# Side-chain changes in a minibinder against a halobacterial PIN domain

The binder covers a mostly helical surface of a PIN domain-containing protein from Halobacteria, where valines, leucines and a phenylalanine form a nonpolar patch bordered by arginines and acidic residues. All structures here are computed, so every effect on binding is a prediction and not a measurement.

Target sequence: MKILDTNLWVFGTLGTNDRAERLLAEIERGETISAINAYMVQEALNAFDRTPGLTMTERDELQTLFLTRLTRMTGLVEAPSSRDVTDSLLDERRANVRTQLLARVLTIQPKDVPILVLAFEHRDREPTLLTNDADFAAFSPADAELSEITLEHVE

Starting binder, 93 residues: MKKKKKERIKKIVEEVYDIFNAKADEQLEEIVENGDGGSPKSKEEALKIYEKSQAFEKAFNKVMNKLEDDDEDENFIDLLLDFLDLFEDLLFN

Predicted starting complex, target first:
Amino acid sequence: MKILDTNLWVFGTLGTNDRAERLLAEIERGETISAINAYMVQEALNAFDRTPGLTMTERDELQTLFLTRLTRMTGLVEAPSSRDVTDSLLDERRANVRTQLLARVLTIQPKDVPILVLAFEHRDREPTLLTNDADFAAFSPADAELSEITLEHVE
Amino acid sequence: MKKKKKERIKKIVEEVYDIFNAKADEQLEEIVENGDGGSPKSKEEALKIYEKSQAFEKAFNKVMNKLEDDDEDENFIDLLLDFLDLFEDLLFN
């Protein structure tokens, strides 16, 4: 099982990273298993809204493409409902007291907590968590009793 | 887990425990100030806070015991998530 950091979902959809594109294609074809939660979907939608050099229509088209592709991904064993996904919840989730305290305990940034928790929820599948963030990639899951999770840095 | 990391985490968990108890005391004081202290409603509200405090103390002890004795069967992250969920529940009802 492979769980992708939100940036890899964004880069794979934009076509700006070859490894991310291949990962999305593998998940879509069911060649690998993955999961995505409402936090990650909201974060990806916000990233498309902030992509420079695009019109509002082009951003809406990318968001629609991304959401439509998620419904076709044979390898996606968990995805949020459309009701679970809202822009207004992203900042609230990052500011969430539980998220802040867990980030302090694990010595990671609050933005990485929901992705790590998703990987832990699927720990019976021994997931590889893939990230392009070198600071997050330096976190050692084994040191926090998360030995079922492997972290891999993707350039 | 290294001894230094365990001590740091213990301090964080103890800080959260102290904040919880201070908040529970504040809510009990509000019930006394704003209610009829002998009414069924005021007693029901106070009982809910007491039950939350009992559940939270059990979760706190499980986390602290796991930090002291790595031979516990329960996973530390599971215990920590339970503890933090109960803390959040008190803050936001």

Binder helix 1 lies against target L101, R104 and V105. Helix 3 spans the patch from target F120 and L146 to V97, forming salt bridges with R123 and R98. Each design is compared with the parent sequence, the best one so far, and its changes are carried forward only where stated.

## The nonpolar patch and its flanking arginines

With R8->S, I9->Y, N75->H and L84->W, predicted affinity falls. In the parent sequence, R8 hydrogen-bonds to target R104, V105 and T107, I9 touches V105, N75 meets F120 and E145, and L84 sits against R98, L101 and L102. The variant cannot be placed reliably, so its contacts are unknown, though tryptophan may be too bulky for the leucine's site.

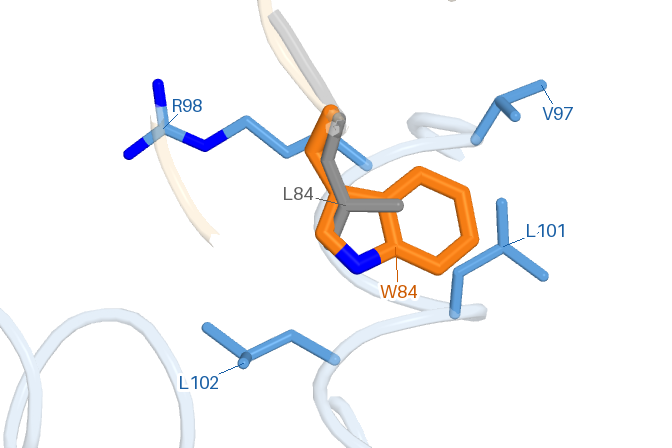
L84->W overlaid on the parent's pose near target V97, R98, L101 and L102, with the old side chain gray, the new one orange and target residues blue. These views use one predicted model apiece and draw its polar contacts as dashes; the text follows the consensus of the predictions, so the two can differ.

The design carrying I9->L, D78->V and D85->E scores far below the parent sequence. Binder D78 normally rests on target F120 and pairs with R123, while D85 pairs with R98 and I9 contacts V105. Valine cannot form a salt bridge, a plausible cost, but no dependable model of the complex is available to check this.

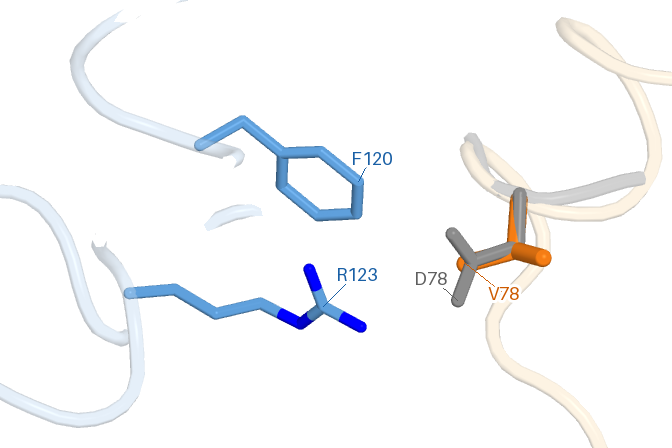
D78->V beside target F120 and R123.

Together, D36->N, V63->L and I77->M are predicted to boost binding greatly. Positions 36 and 63 make no lasting target contact before or after. M77 keeps the isoleucine's contacts with target F120 and L146 and adds L106, while binder F76 gains A144 and binder D70 no longer sits near the like-charged E145. The longer, flexible methionine probably fills this nonpolar site better, although it is not tested alone. All three changes enter the parent sequence.

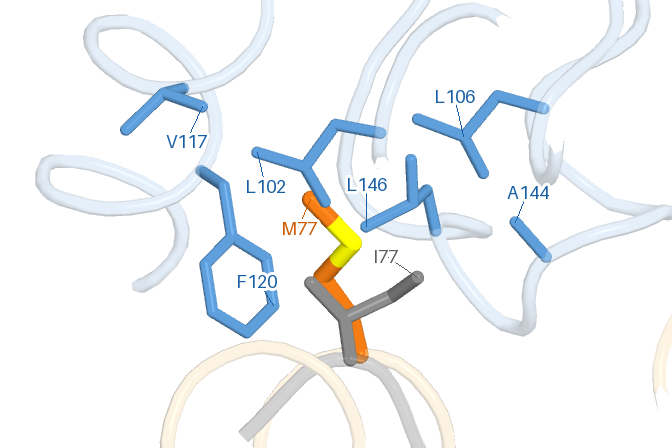
I77->M among target L102, L106, V117, F120, A144 and L146.

## The edges of the interface

A design with N75->F, D85->K and F92->Y is predicted to bind worse. F75 gives up the asparagine's contact with target F120 and its hydrogen bond to the E145 backbone. K85 replaces the salt bridge to target R98 with a like charge that hardly reaches it, and Y92 grazes V97 where F92 lay against R94. The lost polar bonds may explain the decline, despite a new bridge from binder E88 to R98.

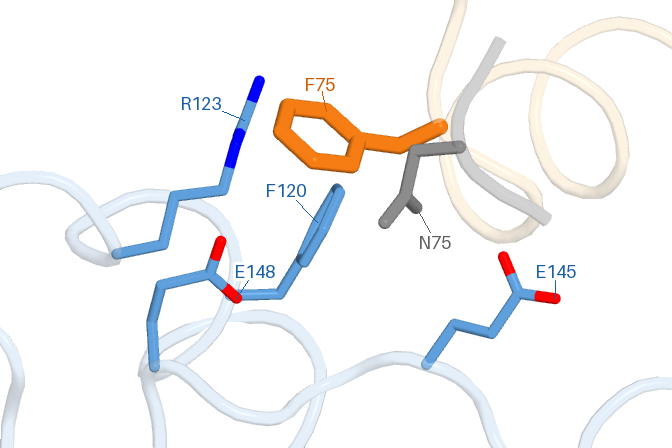
N75->F with target F120, R123, E145 and E148.

Predicted affinity rises with R8->Y, K11->G, L80->I and E88->Q. Y8 retains only the hydrogen bond to the target R104 backbone, but binder K5 takes over those to V105 and T107, leaving its salt bridge with D143. Q88 hydrogen-bonds to the target R98 backbone, perhaps because an amide can donate a hydrogen where a carboxylate cannot. I80 still meets L102 and V105, and position 11 stays off the target. All four changes are kept, with their separate contributions unresolved.

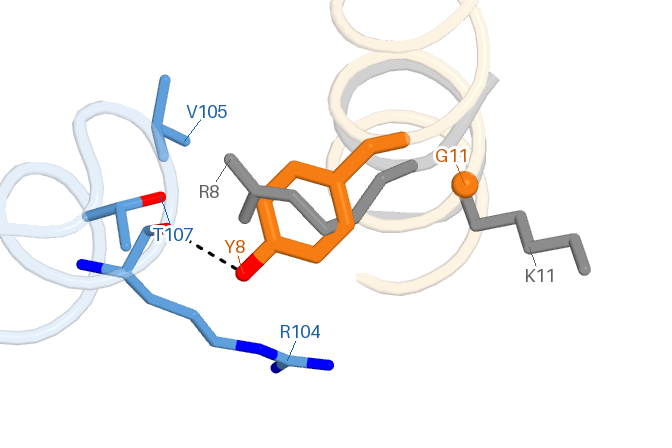
R8->Y and K11->G with target R104, V105 and T107.

The combination of M1->L, N65->D, K66->F and E68->I is less likely to bind, by the model. F66 leans on target E145 where K66 formed a salt bridge, and binder N75 and F76 lose their hydrogen bonds to that glutamate. L1 gains packing and a backbone hydrogen bond there, apparently too little to compensate. Binder M77 also slips off L106, while positions 65 and 68 remain out of steady contact.

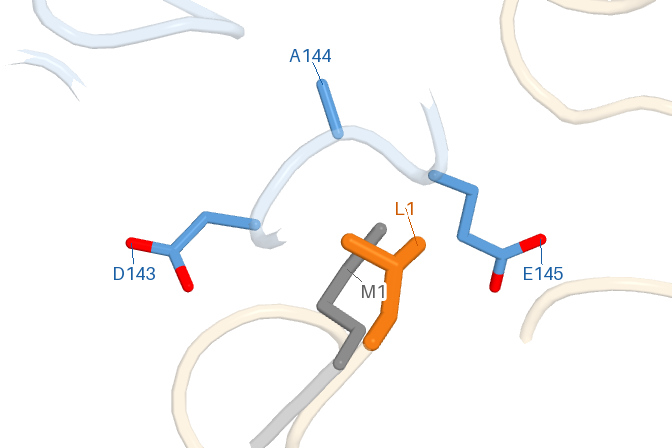
M1->L near target D143, A144 and E145.

## Along binder helix 3

After K66->M, M77->L and L91->S, predicted affinity falls sharply. The changes remove the charge that pairs with target E145, shorten the side chain lying among L106, F120, A144 and L146, and put a small polar group where leucine covered V97. Any of these could matter, and the variant's placement is too uncertain to distinguish them.

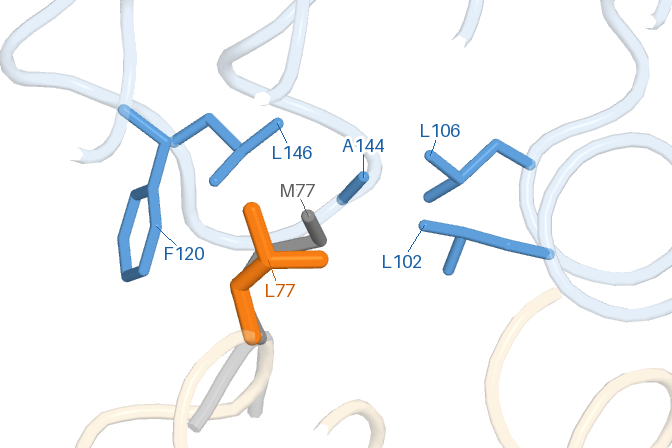
M77->L among target L102, L106, F120, A144 and L146.

Combining M1->L, D85->S and F87->Y is predicted to diminish binding. S85 trades the salt bridge to target R98 for a hydrogen bond, Y87 stays on V97 and L101, and position 1 remains marginal. A hydroxyl beside nonpolar side chains may be unfavorable, but the contacts change little and do not clearly explain the result.

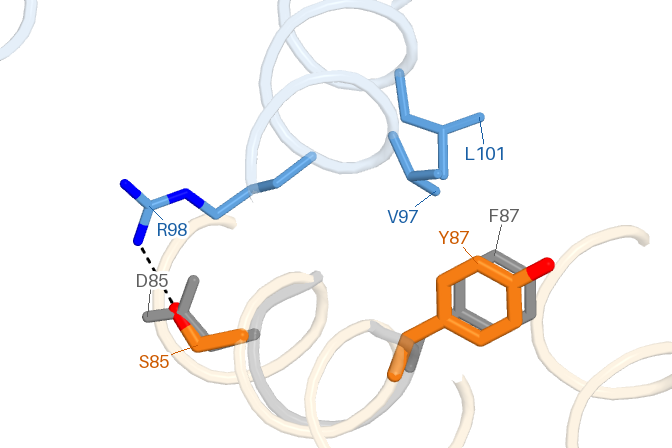
F87->Y and D85->S with target V97, R98 and L101.

With I80->F, L84->W and Q88->L, the design is predicted to bind far worse. The parent's I80 and L84 both meet target L102, so two larger aromatic rings could crowd that helix. Leucine also lacks the amide with which Q88 bonds to the R98 backbone. Both explanations are inferences, since no convincing bound arrangement emerges.

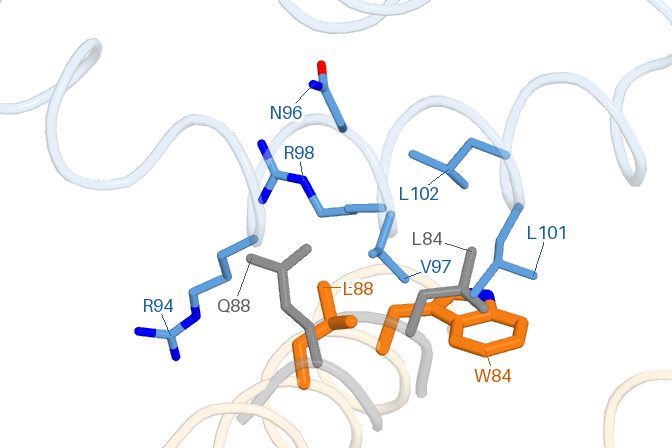
L84->W and Q88->L with target R94, N96, V97, R98, L101 and L102.

The design with L47->K, D78->E, D85->S and F92->N scores above the parent sequence. E78 preserves the contact with target F120 and the salt bridge to R123, and S85 again hydrogen-bonds to R98. N92 leaves target V97, while binder Q88 settles against N96 and V97; position 47 has no steady contact either way. Because D85->S also appears in a poorer design, it cannot simply take the credit, but the salt bridge it removes seems dispensable. All four changes carry forward.

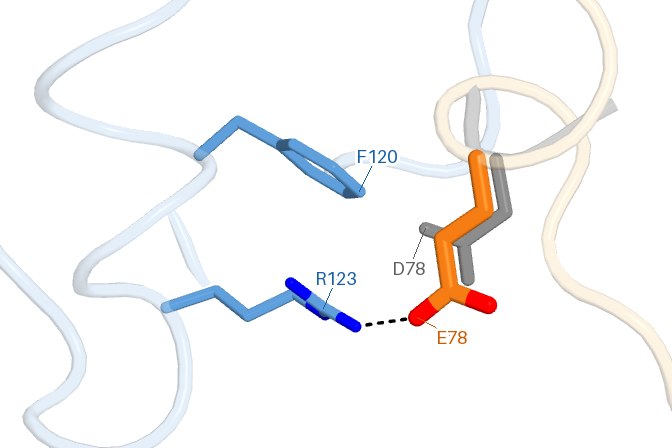
D78->E beside target F120 and R123.

Introducing L81->F, L84->R, S85->N and L91->V makes binding much less likely, by the model. In the parent, L81 lies against target R98 and F120, S85 bonds to R98 and L91 covers V97. Arginine at position 84 would bring positive charge against target L101 and L102 and close to R98. That mismatch is a reasonable suspect, though the variant has no trustworthy pose.

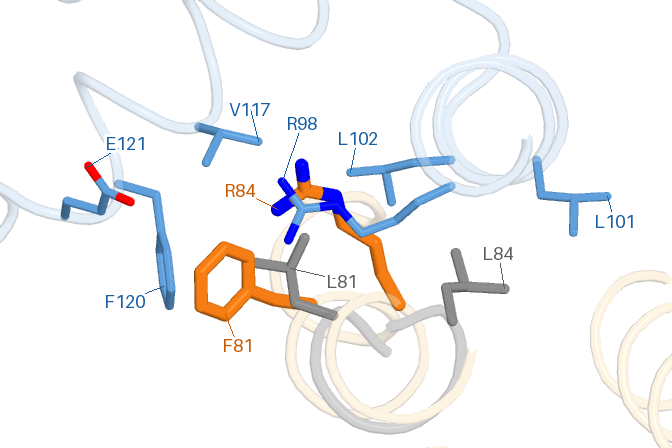
L84->R and L81->F overlaid on the parent's pose, with target R98, L101, L102, V117, F120 and E121.

## The binder surface around the interface

Predicted affinity is essentially unchanged by E29->K, E45->R and D73->P. None of these positions holds a target contact before or after, which may be why even charge reversals are tolerated. Binder D70 returns to the vicinity of target E145 without an evident net penalty. The parent sequence stays as it is.

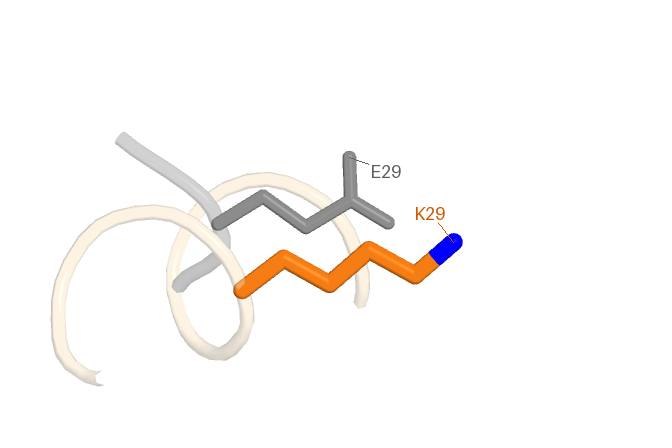
E29->K, with no target residue near enough to draw.

## The target-facing sides of helices 1 and 3

The set I9->Y, F76->M, I80->L and L84->I scores far below the parent sequence. The original residues converge on one target helix: I9, F76 and I80 on V105, and I80 and L84 on L102. No reliable complex is found, which suggests that shape matters here as well as hydrophobicity. Leucine at position 80 was compatible with earlier parents, making the other changes likelier causes.

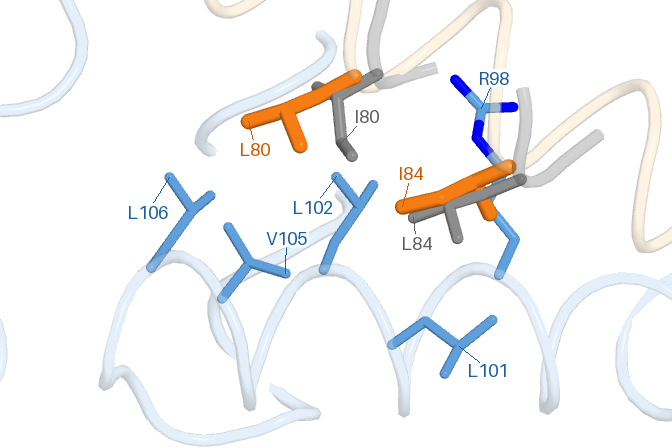
L84->I and I80->L with target R98, L101, L102, V105 and L106.

With N75->K, F76->N, M77->F and Q88->S, the binder is predicted to bind worse. F77 still occupies the nonpolar site, exchanging target A144 for L102, but binder I80 loses L102. N76 hydrogen-bonds to target E145 while giving up V105 and A144, K75 leaves F120, and the short S88 only brushes N96, V97 and R98. The new bonds around E145 seem not to repay the lost packing.

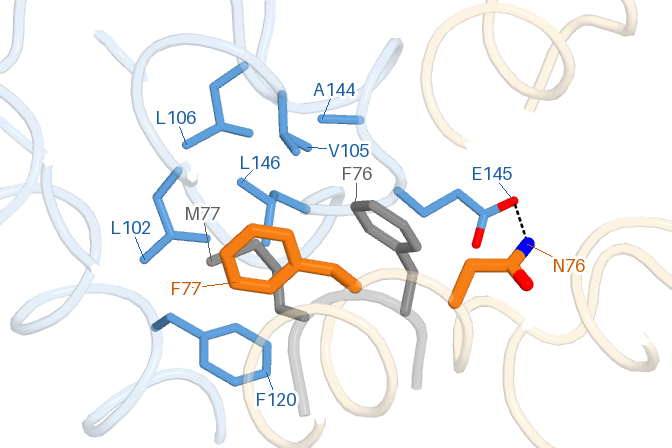
M77->F and F76->N with target L102, V105, L106, F120, A144, E145 and L146.

Predicted affinity falls steeply with L81->E, Q88->F and L91->M. Glutamate puts a charge where leucine lay against target F120 and R98, phenylalanine cannot reproduce Q88's hydrogen bonds to the V97 and R98 backbone, and methionine reshapes the side chain covering V97. Burying a charge and losing those bonds are plausible costs, but the new contacts cannot be modeled with confidence.

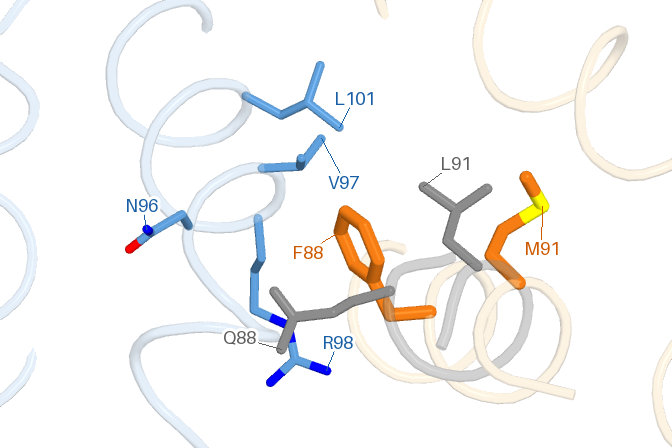
Q88->F and L91->M near target N96, V97, R98 and L101.

## The whole interface

The best design combines R8->Y, K11->G, D36->N, L47->K, V63->L, I77->M, D78->E, L80->I, D85->S, E88->Q and F92->N. It is predicted to bind far better than the starting binder, and its interface is modeled with confidence.

Final binder: MKKKKKEYIKGIVEEVYDIFNAKADEQLEEIVENGNGGSPKSKEEAKKIYEKSQAFEKAFNKLMNKLEDDDEDENFMELILDFLSLFQDLLNN

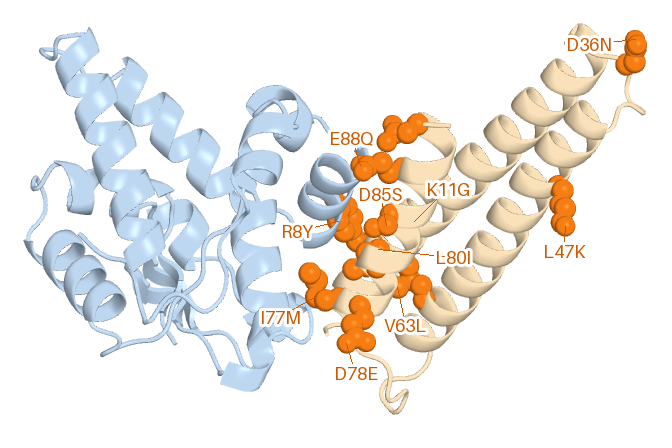
The final complex, with the target pale blue, the binder pale orange and side chains that differ from the start as orange spheres.

Because changes always come in groups, preferences at single positions are inferred. The predictions favor a closely fitted nonpolar face, with binder I9, I12, V16, F76, I80, L84, F87 and L91 covering target V97, L101, L102 and V105. They also favor leucine at binder position 81 against target F120, and a flexible methionine at 77 among L106, F120, A144 and L146.

Around that face, the favored binder offers an acid at position 78 to target R123, E15 to R104 and K66 to E145. Binder K5, Y8 and Q88 hydrogen-bond to the target backbone, and a small polar serine at 85 suffices beside R98. The predictions argue against bulky or charged replacements at binder positions 81 and 84, tyrosine at 9, nonpolar residues at 66, 78 and 88, and reshaping several core side chains at once. Every design that replaces L84 scores below its parent, so leucine is the best-supported choice there.